Researcher: A tryptophan sits on a helix at this site on UPS-like protein C36.10 from Schizosaccharomyces, and a 68-residue minibinder is modelled against it.

The target sequence is MKIFESCHLFQYPFEQVSAAHWQKYPNEHATHVIAVDTLDRKVLDNGVLYTERLITCHQALPRWILKLIDGAQDCYIRETSYVDLKARTLTLLTSNLTFSDRLRVDETVTYSPHPELEATVFQQEARIEALACMKRLSNLIEQWSVDGFGKKASRGKEGFESVLEKINMSVFQTRPFGSSEATA

The starting binder is MSDFEIFLKAYAESEESRRILERLWENFKREHGGAGRRTLRKFFSYLKKHHPQFLDEDFDDFKYKLFN

In silico complex, binder last:
């Protein structure tokens, strides 16, 4: 098993980041995402908003990876999310449904307010485990997956920054409160 | 599972391709006097130059991951 970890600071308040999350797709870093389907959405007994989504991807996985895991390029990913407005947290849990008996990727993402800044702390962890009969084969697949996950995670953060910037520019144009006049 | 066997699992599209790649490797080992990691690296360079039909655009990444 290998672990990927990442942290990022979005320069926007939690409520803005949390609301914008649902506009994250489509973006230039998610062209492999074919469909996003909401399977369930409800308010839990503790007031937390629960959302379950099915994400359908056509990933251009290298042929050598597909052959090693006896897999296919189409994959289905289950995402569950918890919006807790009292705690001011957004938590996302993601796991692959397809070929999870051979390659399993479990991701946790959290958004929470920075204690001092008007900003949102993004924390990400992915656990990657390949189930193969040979230790060397499993390690090879896991290392490739960690490297690929890291590249995709970096592009995902860039895409979300772009979405946040577009939303923020629209608000600034309609609500110029206490700011200098700017052409950008 | 040897590094060459991992390569075959990833890149041999058919039983015929597997047999051809196995014969090429056996001949290459015989000509270079070894079967070690350095010889396999040279064999992969040979395949890229003379038999690219067995490989694909991701082969350099596979090779890097295999040896590191």
């Amino acid at each position: 098993m290998k672990i990927f970890e990442s942290c990022h600071l979005f320069q926007y308040p939690f409520e803005q980041v949390s609301a914008a999350h649902w506009q994250k797709y489509p973006n230039e870093h998610a062209t492999h995402v074919i469909a996003v389907d909401t399977l369930d959405r409800k308010v839990l007994d503790n007031g937390v908003l629960y959302t379950e989504r099915l994400i359908t991807c056509h990933q251009a996985l290298p042929r050598w990876i597909l052959k090693l895991i006896d897999g296919a390029q189409d994959c289905y990913i289950r995402e569950t999310s918890y919006v807790d407005l009292k705690a001011r947290t957004l938590t996302l849990l993601t796991s692959n449904l397809t070929f999870s008996d051979r390659l399993r990727v479990d991701e946790t993402v959290t958004y929470s307010p920075h204690p001092e800044l008007e900003a949102t702390v993004f924390q990400q962890e992915a656990r990657i485990e390949a189930l193969a009969c040979m230790k060397r084969l499993s390690n090879l697949i896991e290392q490739w997956s960690v490297d690929g996950f890291g590249k995709k995670a970096s592009r995902g953060k860039e895409g979300f920054e772009s979405v946040l910037e577009k939303i923020n520019m629209s608000v600034f144009q309609t609500r110029p409160f206490g700011s200098s006049e700017a052409t950008a | 599972m040897s590094d060459f066997e991992i390569f075959l699992k990833a890149y041999a599209e058919s039983e015929e391709s597997r047999r051809i790649l196995e014969r090429l490797w056996e001949n290459f080992k015989r000509e270079h006097g070894g079967a070690g990691r350095r010889t396999l690296r040279k064999f992969f360079s040979y395949l890229k130059k003379h038999h690219p039909q067995f490989l694909d655009e991701d082969f350099d990444d596979f090779k890097y991951k295999l040896f590191n």

What surrounds that tryptophan?

Modeller: The target's W64 shares the site with hydrophobic L68, M134, L137, L140 and W144, and charged R63, K67, D70, R136 and D147. The binder approaches mainly with helices 1 and 4. All structures and binding effects here are computed, not measured, and may be mistaken.

Researcher: On binder helix 1, I6 touches the target's R136 and K9 its L68, while F62 on helix 4 meets its W64. What is the net effect of I6Y/K9V/F62I?

Modeller: A predicted loss in binding, with no reliable placement on the target. Reshaping three contact residues may spoil the fit, though none can be singled out. The starting design remains the incumbent, the best so far.

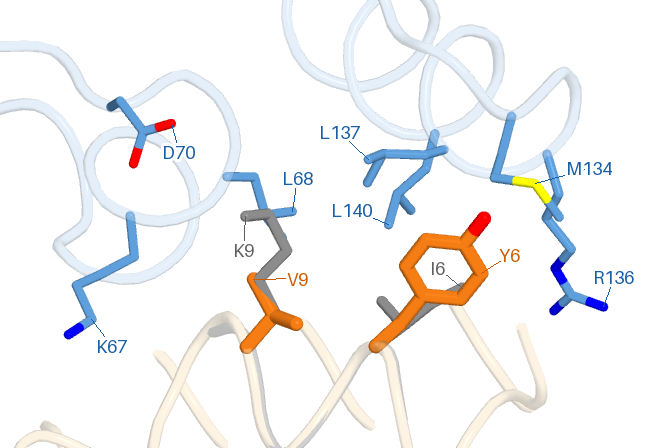
I6Y and K9V are overlaid on the earlier pose near target L68 and R136, with old side chains gray, new ones orange and target residues blue. The close-ups each come from a single predicted structure, whose polar contacts are dashed; the description keeps to bonds found in a majority of the models.

Researcher: Binder D61 only grazes target W64 and W144. K65 lies against both and forms a salt bridge with D147. Is D61E/K65Y an upgrade?

Modeller: Yes, a large predicted upgrade, and the new incumbent. The longer E61 hydrogen-bonds to W64. Y65 rests against target W64, L140, Q143 and W144 and hydrogen-bonds to D147, while binder L66 gains contact with L140. Tyrosine plausibly fills a hydrophobic patch while keeping a polar partner for D147, but the two substitutions share the credit.

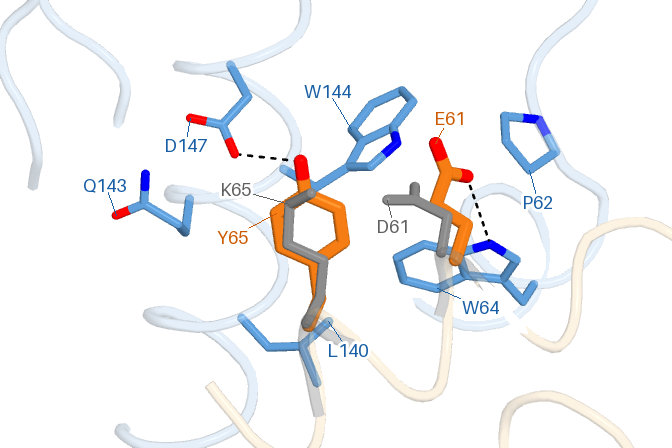
K65Y and D61E are shown with target W64, L140, Q143, W144 and D147.

Researcher: Binder A10 touches target W64 and L68, A12's backbone bonds to K67, and Y65 occupies that patch. Does A10E/A12Q/Y65Q improve on the incumbent?

Modeller: No, it's a steep predicted downgrade, without a dependable pose. Likely costs include placing a charge against hydrophobic residues and removing the ring at 65.

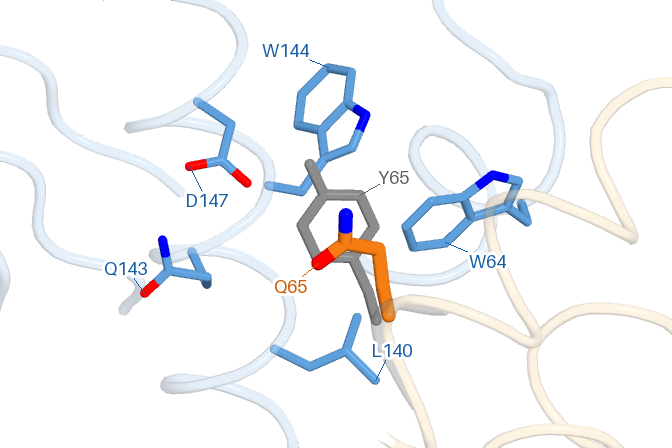
Y65Q is overlaid on the earlier pose among target W64, L140, W144 and D147.

Researcher: Besides A10's contacts, binder E13 pairs with target R63 and E61 bonds to W64. Does A10S/E13D/E61Y make the association less stable?

Modeller: Yes, it is predicted to be less stable. S10 bonds to W64's backbone but leaves L68, D13 loses the salt bridge, and Y61 only brushes W64. Binder K9 does gain a salt bridge with target D70. Aspartate may be too short to reach R63, and tyrosine does not reproduce glutamate's bond.

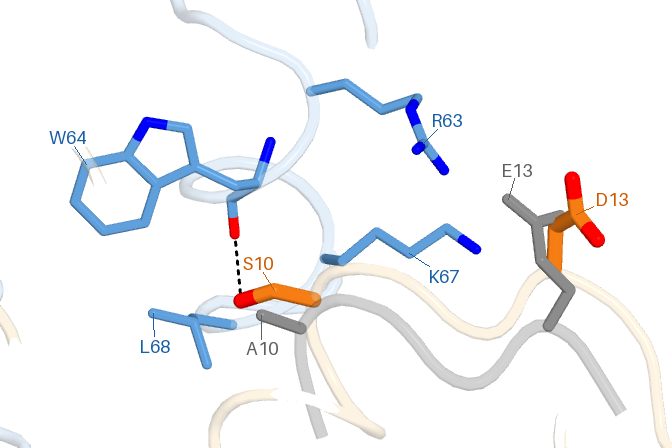
A10S and E13D are shown with target R63, W64, K67 and L68.

Researcher: Binder D3 forms a salt bridge with target R136, while F62 and Y65 lie against W64. D3R/F62N/Y65F: good idea or bad idea?

Modeller: Bad idea; predicted binding drops sharply and the pose becomes uncertain. R3 would face a like charge, N62 lacks a ring, and F65 lacks the hydroxyl to bond with D147. Any could contribute.

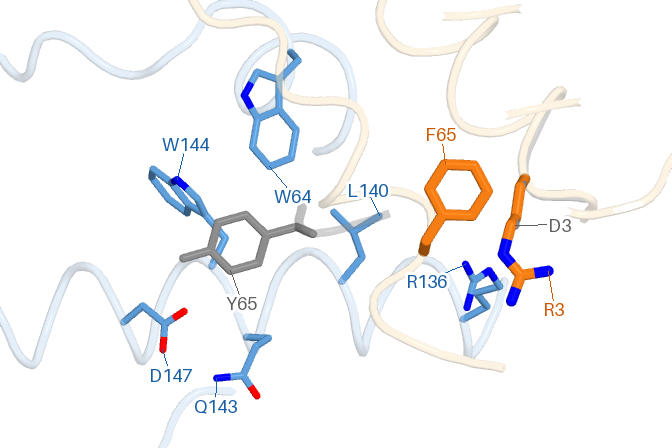
Y65F and D3R are overlaid on the earlier pose near target W64, R136 and D147.

Researcher: Binder K9 touches target L68 and L137, Y11 touches W64, and R37 sits near the like-charged R136. What does K9W/Y11I/R37Y do overall?

Modeller: It gives a predicted net loss. W9 lies against target K67 and L68, and Y37 against R136, but I11 has no lasting contact. Binder A10 also leaves W64, and D3's salt bridge breaks. Those losses seem to outweigh removing the repulsion.

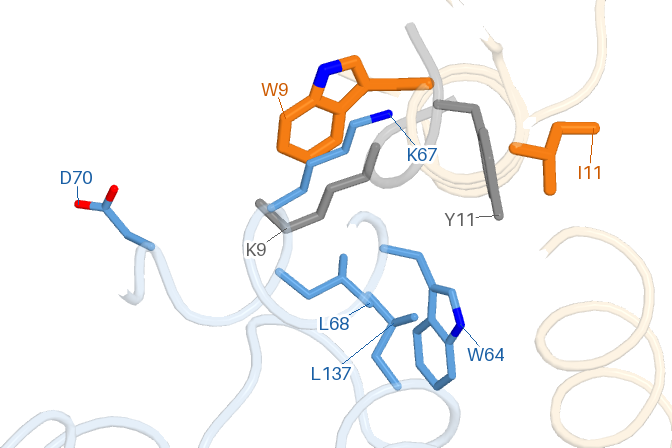
K9W and Y11I are shown with target W64, K67 and L68.

Researcher: Binder K9 and A10 both touch target L68, and A10 and F62 touch W64. Is K9W/A10V/F62Y an upgrade?

Modeller: No, more of a sidegrade in the predictions, so the incumbent stays. W9 meets target K67 and L68, V10 meets W64 and K67, and Y62 keeps W64. Binder E61 gains a bond to W144, while L66 loses its backbone bond to R136. Keeping a ring at 62 and a modest nonpolar residue at 10 may preserve the fit.

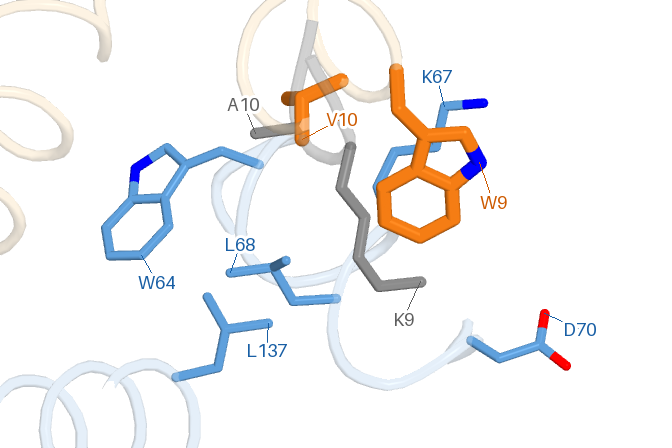
A10V and K9W are shown with target W64, K67 and L68.

Researcher: With binder K9 against target L68 and L137, and Y65 spanning W64 to D147, does K9I/Y65R beat the incumbent?

Modeller: No, the model rates it far lower and finds no convincing pose. Arginine could pair with D147, as the original lysine did, but probably covers the hydrophobic patch less well than tyrosine. I9 may also contribute.

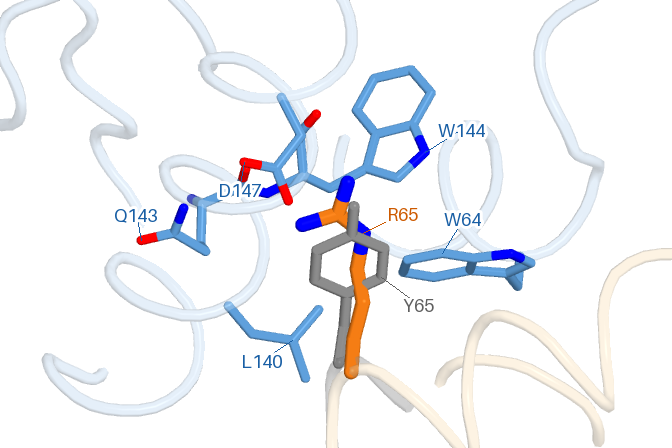
Y65R is overlaid on the earlier pose beside target W64, W144 and D147.

Researcher: Binder A10 sits against target W64 and L68, A12 bonds to K67, and D58 touches P62. Does A10Y/A12Y/D58L destabilize the complex?

Modeller: Yes, severely in the prediction, with no trustworthy arrangement. Two tyrosines in place of alanines may crowd this close approach, although L58 is untested alone.

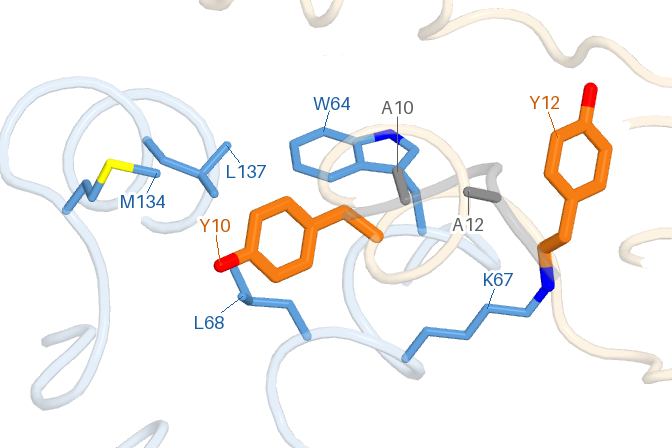
A10Y and A12Y are shown with target W64, K67 and L68.

Researcher: In the binder's loop, A12 bonds to target K67 and E13 pairs with R63, while F62 meets W64. Is A12L/E13R/F62M a good idea?

Modeller: A bad one; expected affinity falls steeply, and the binder has no clear placement. R13 would turn attraction to R63 into repulsion. Extra bulk at 12 and the lost ring at 62 are also suspects.

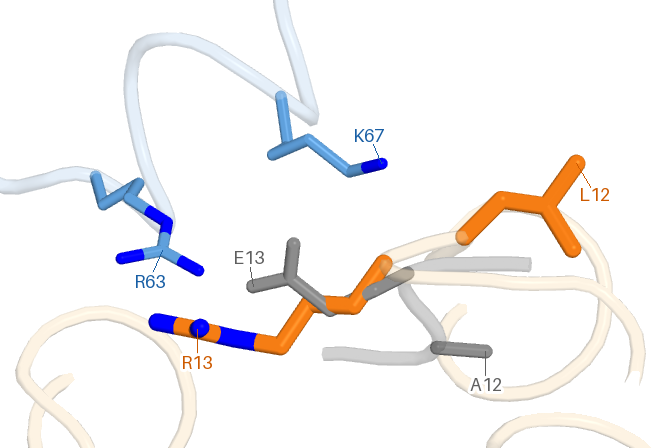
E13R and A12L are overlaid on the earlier pose near target R63 and K67.

Researcher: Binder M1 touches target M134. L66 rests on L140, with its backbone bonded to R136. What is the net effect of M1W/L66D?

Modeller: A large predicted loss, leaving the pose unresolved. Aspartate against L140 would probably be costly to strip of water, though W1's part is unknown.

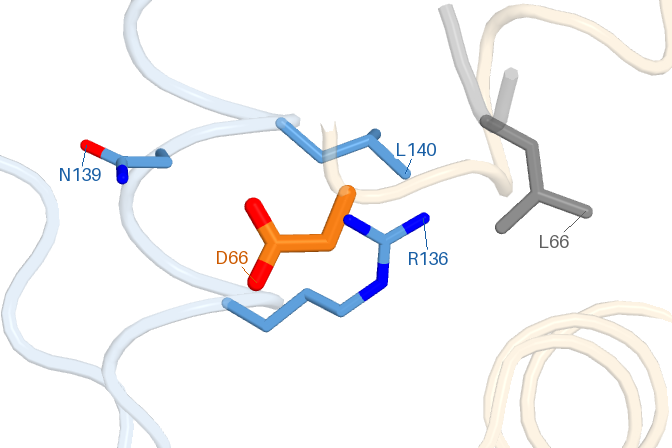
L66D is overlaid on the earlier pose beside target R136, N139 and L140.

Researcher: Binder E13 pairs with target R63, R37 lies near R136, and D58 touches P62. Is E13G/R37H/D58N an upgrade?

Modeller: No, a predicted downgrade. N58 keeps P62 and binder E61 gains W144, but G13 and H37 make no sustained contact. Losing the R63 salt bridge is a likely cost, since every variant replacing E13 so far fares worse.

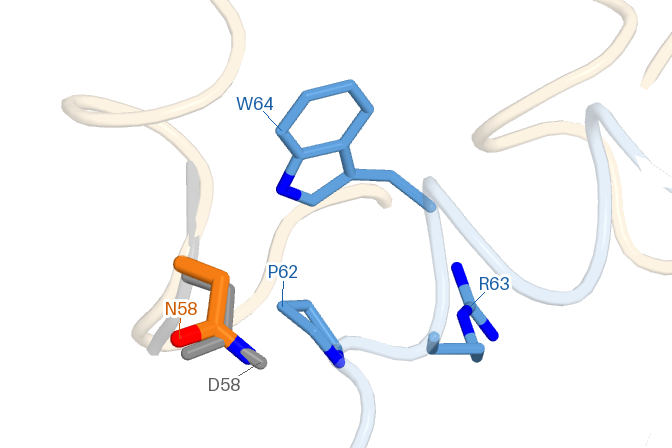
D58N is shown with target P62, R63 and W64.

Researcher: Binder S2 and I20 have no regular contact with the target, and D58 touches its P62. Is S2D/I20E/D58Q an upgrade over the incumbent?

Modeller: Yes, a predicted upgrade, and it is carried forward. Q58 keeps P62 and hydrogen-bonds to the backbone of target R63, perhaps because it reaches farther than aspartate or asparagine. Binder K9 also pairs with D70, and E61 touches W144. D2 and E20 stay off the interface, but could help indirectly.

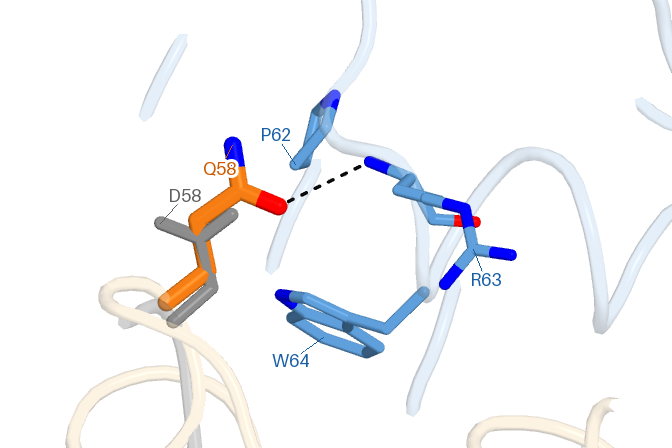
D58Q is shown with target P62, R63 and W64.

Researcher: Binder K9 now contacts target L68 and D70, Y11 touches W64, and Y65 bonds to D147. Does K9R/Y11M/Y65F loosen the association?

Modeller: Yes, the modelled association is less stable. R9 bonds to L68's backbone instead of pairing with D70, and M11 only skims W64 and K67. F65 keeps W64 and L140 but shifts toward R136 and L137, while binder D3 and L66 lose their bonds to R136. Tyrosine's hydroxyl may help hold the ring in position.

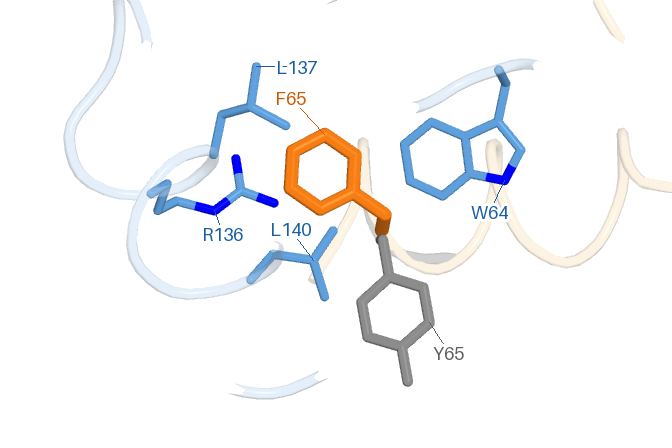
Y65F is shown with target W64, R136, L137 and L140, the old binder overlaid on the new pose.

Researcher: Neither R41 nor D60 of the binder stays in contact with the target. R41K/D60E: good idea or bad idea?

Modeller: Neither, really. Predicted binding holds steady, and the incumbent stays. Both substitutions keep their charge and remain off the interface, which probably explains it.

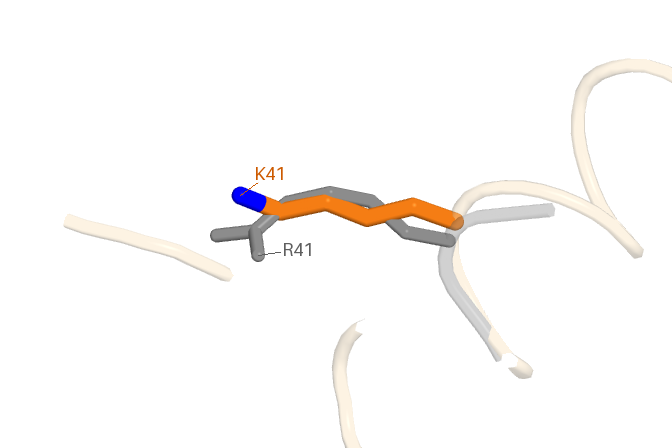
R41K is shown, with no target residue close enough to draw.

Researcher: Binder N27 and K29 on helix 2, and L40 on helix 3, also lack steady target contacts. What is the net effect of N27D/K29A/L40F?

Modeller: A predicted gain, making this the incumbent. The new residues remain off the interface, although binder I6 now touches target M134. The contacts do not really explain the improvement.

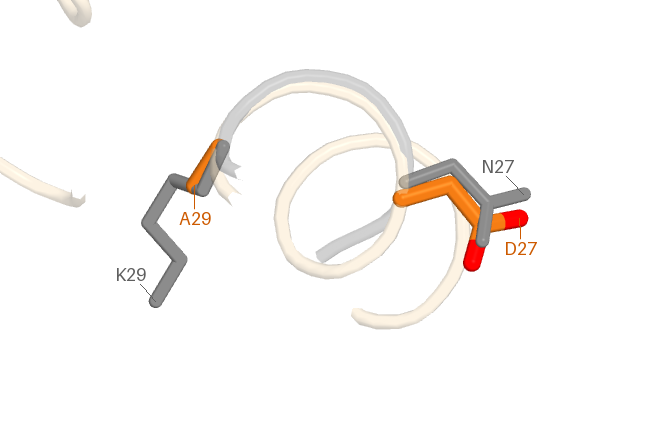
N27D and K29A are shown, with no target residue close enough to draw.

Researcher: Binder K9 contacts target L68 and D70, Y11 meets W64, and L66 meets L140 and R136. Is K9R/Y11G/L66A an upgrade?

Modeller: No, a large predicted downgrade, with no credible pose. G11 and A66 remove much of the surface facing W64 and L140, which may explain it, though R9 could contribute.

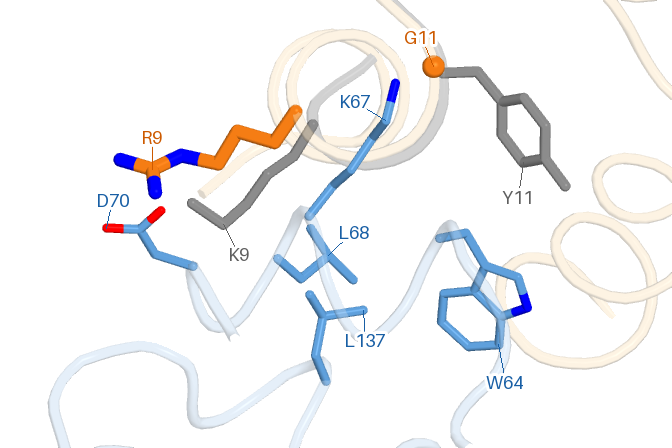
K9R and Y11G are overlaid on the earlier pose near target W64, L68 and D70.

Researcher: Which design comes out best?

Modeller: The one carrying S2D/I20E/N27D/K29A/L40F/D58Q/D61E/K65Y. It is predicted to bind far better than the start, with a confidently modelled interface.

Its sequence is MDDFEIFLKAYAESEESRRELERLWEDFAREHGGAGRRTFRKFFSYLKKHHPQFLDEQFDEFKYYLFN

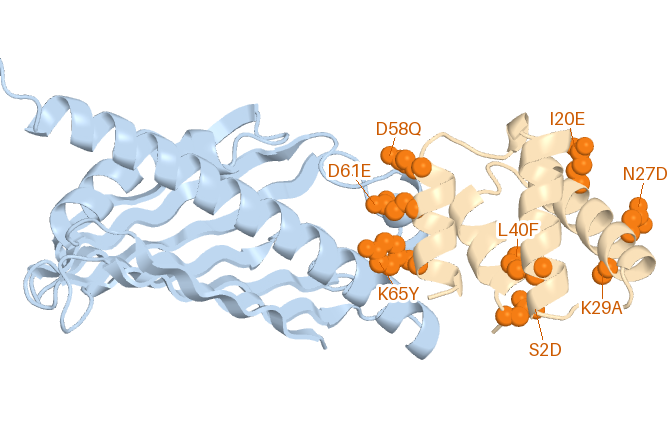
The final complex has the target in pale blue, the binder in pale orange and the side chains that differ from the start as orange spheres.

Researcher: What does this target want from a binder?

Modeller: The predictions favor surrounding target W64 with binder A10, Y11, E61, an aromatic ring at 62 and Y65. Tyrosine at 65 combines hydrophobic packing with a bond to D147, and glutamate at 61 bonds to both target tryptophans. Binder L66 covers L140, I6 meets M134 and L137, and Q58 reaches R63's backbone. Around these, the favored salt bridges join binder D3, K9 and E13 to target R136, D70 and R63, respectively.

The predictions discourage positive charges at binder positions 3 and 13, large residues at 10 and 12, losing the rings at 11, 62 or 65, and shrinking or charging L66. Every variant combines substitutions, so each single-position preference remains an inference.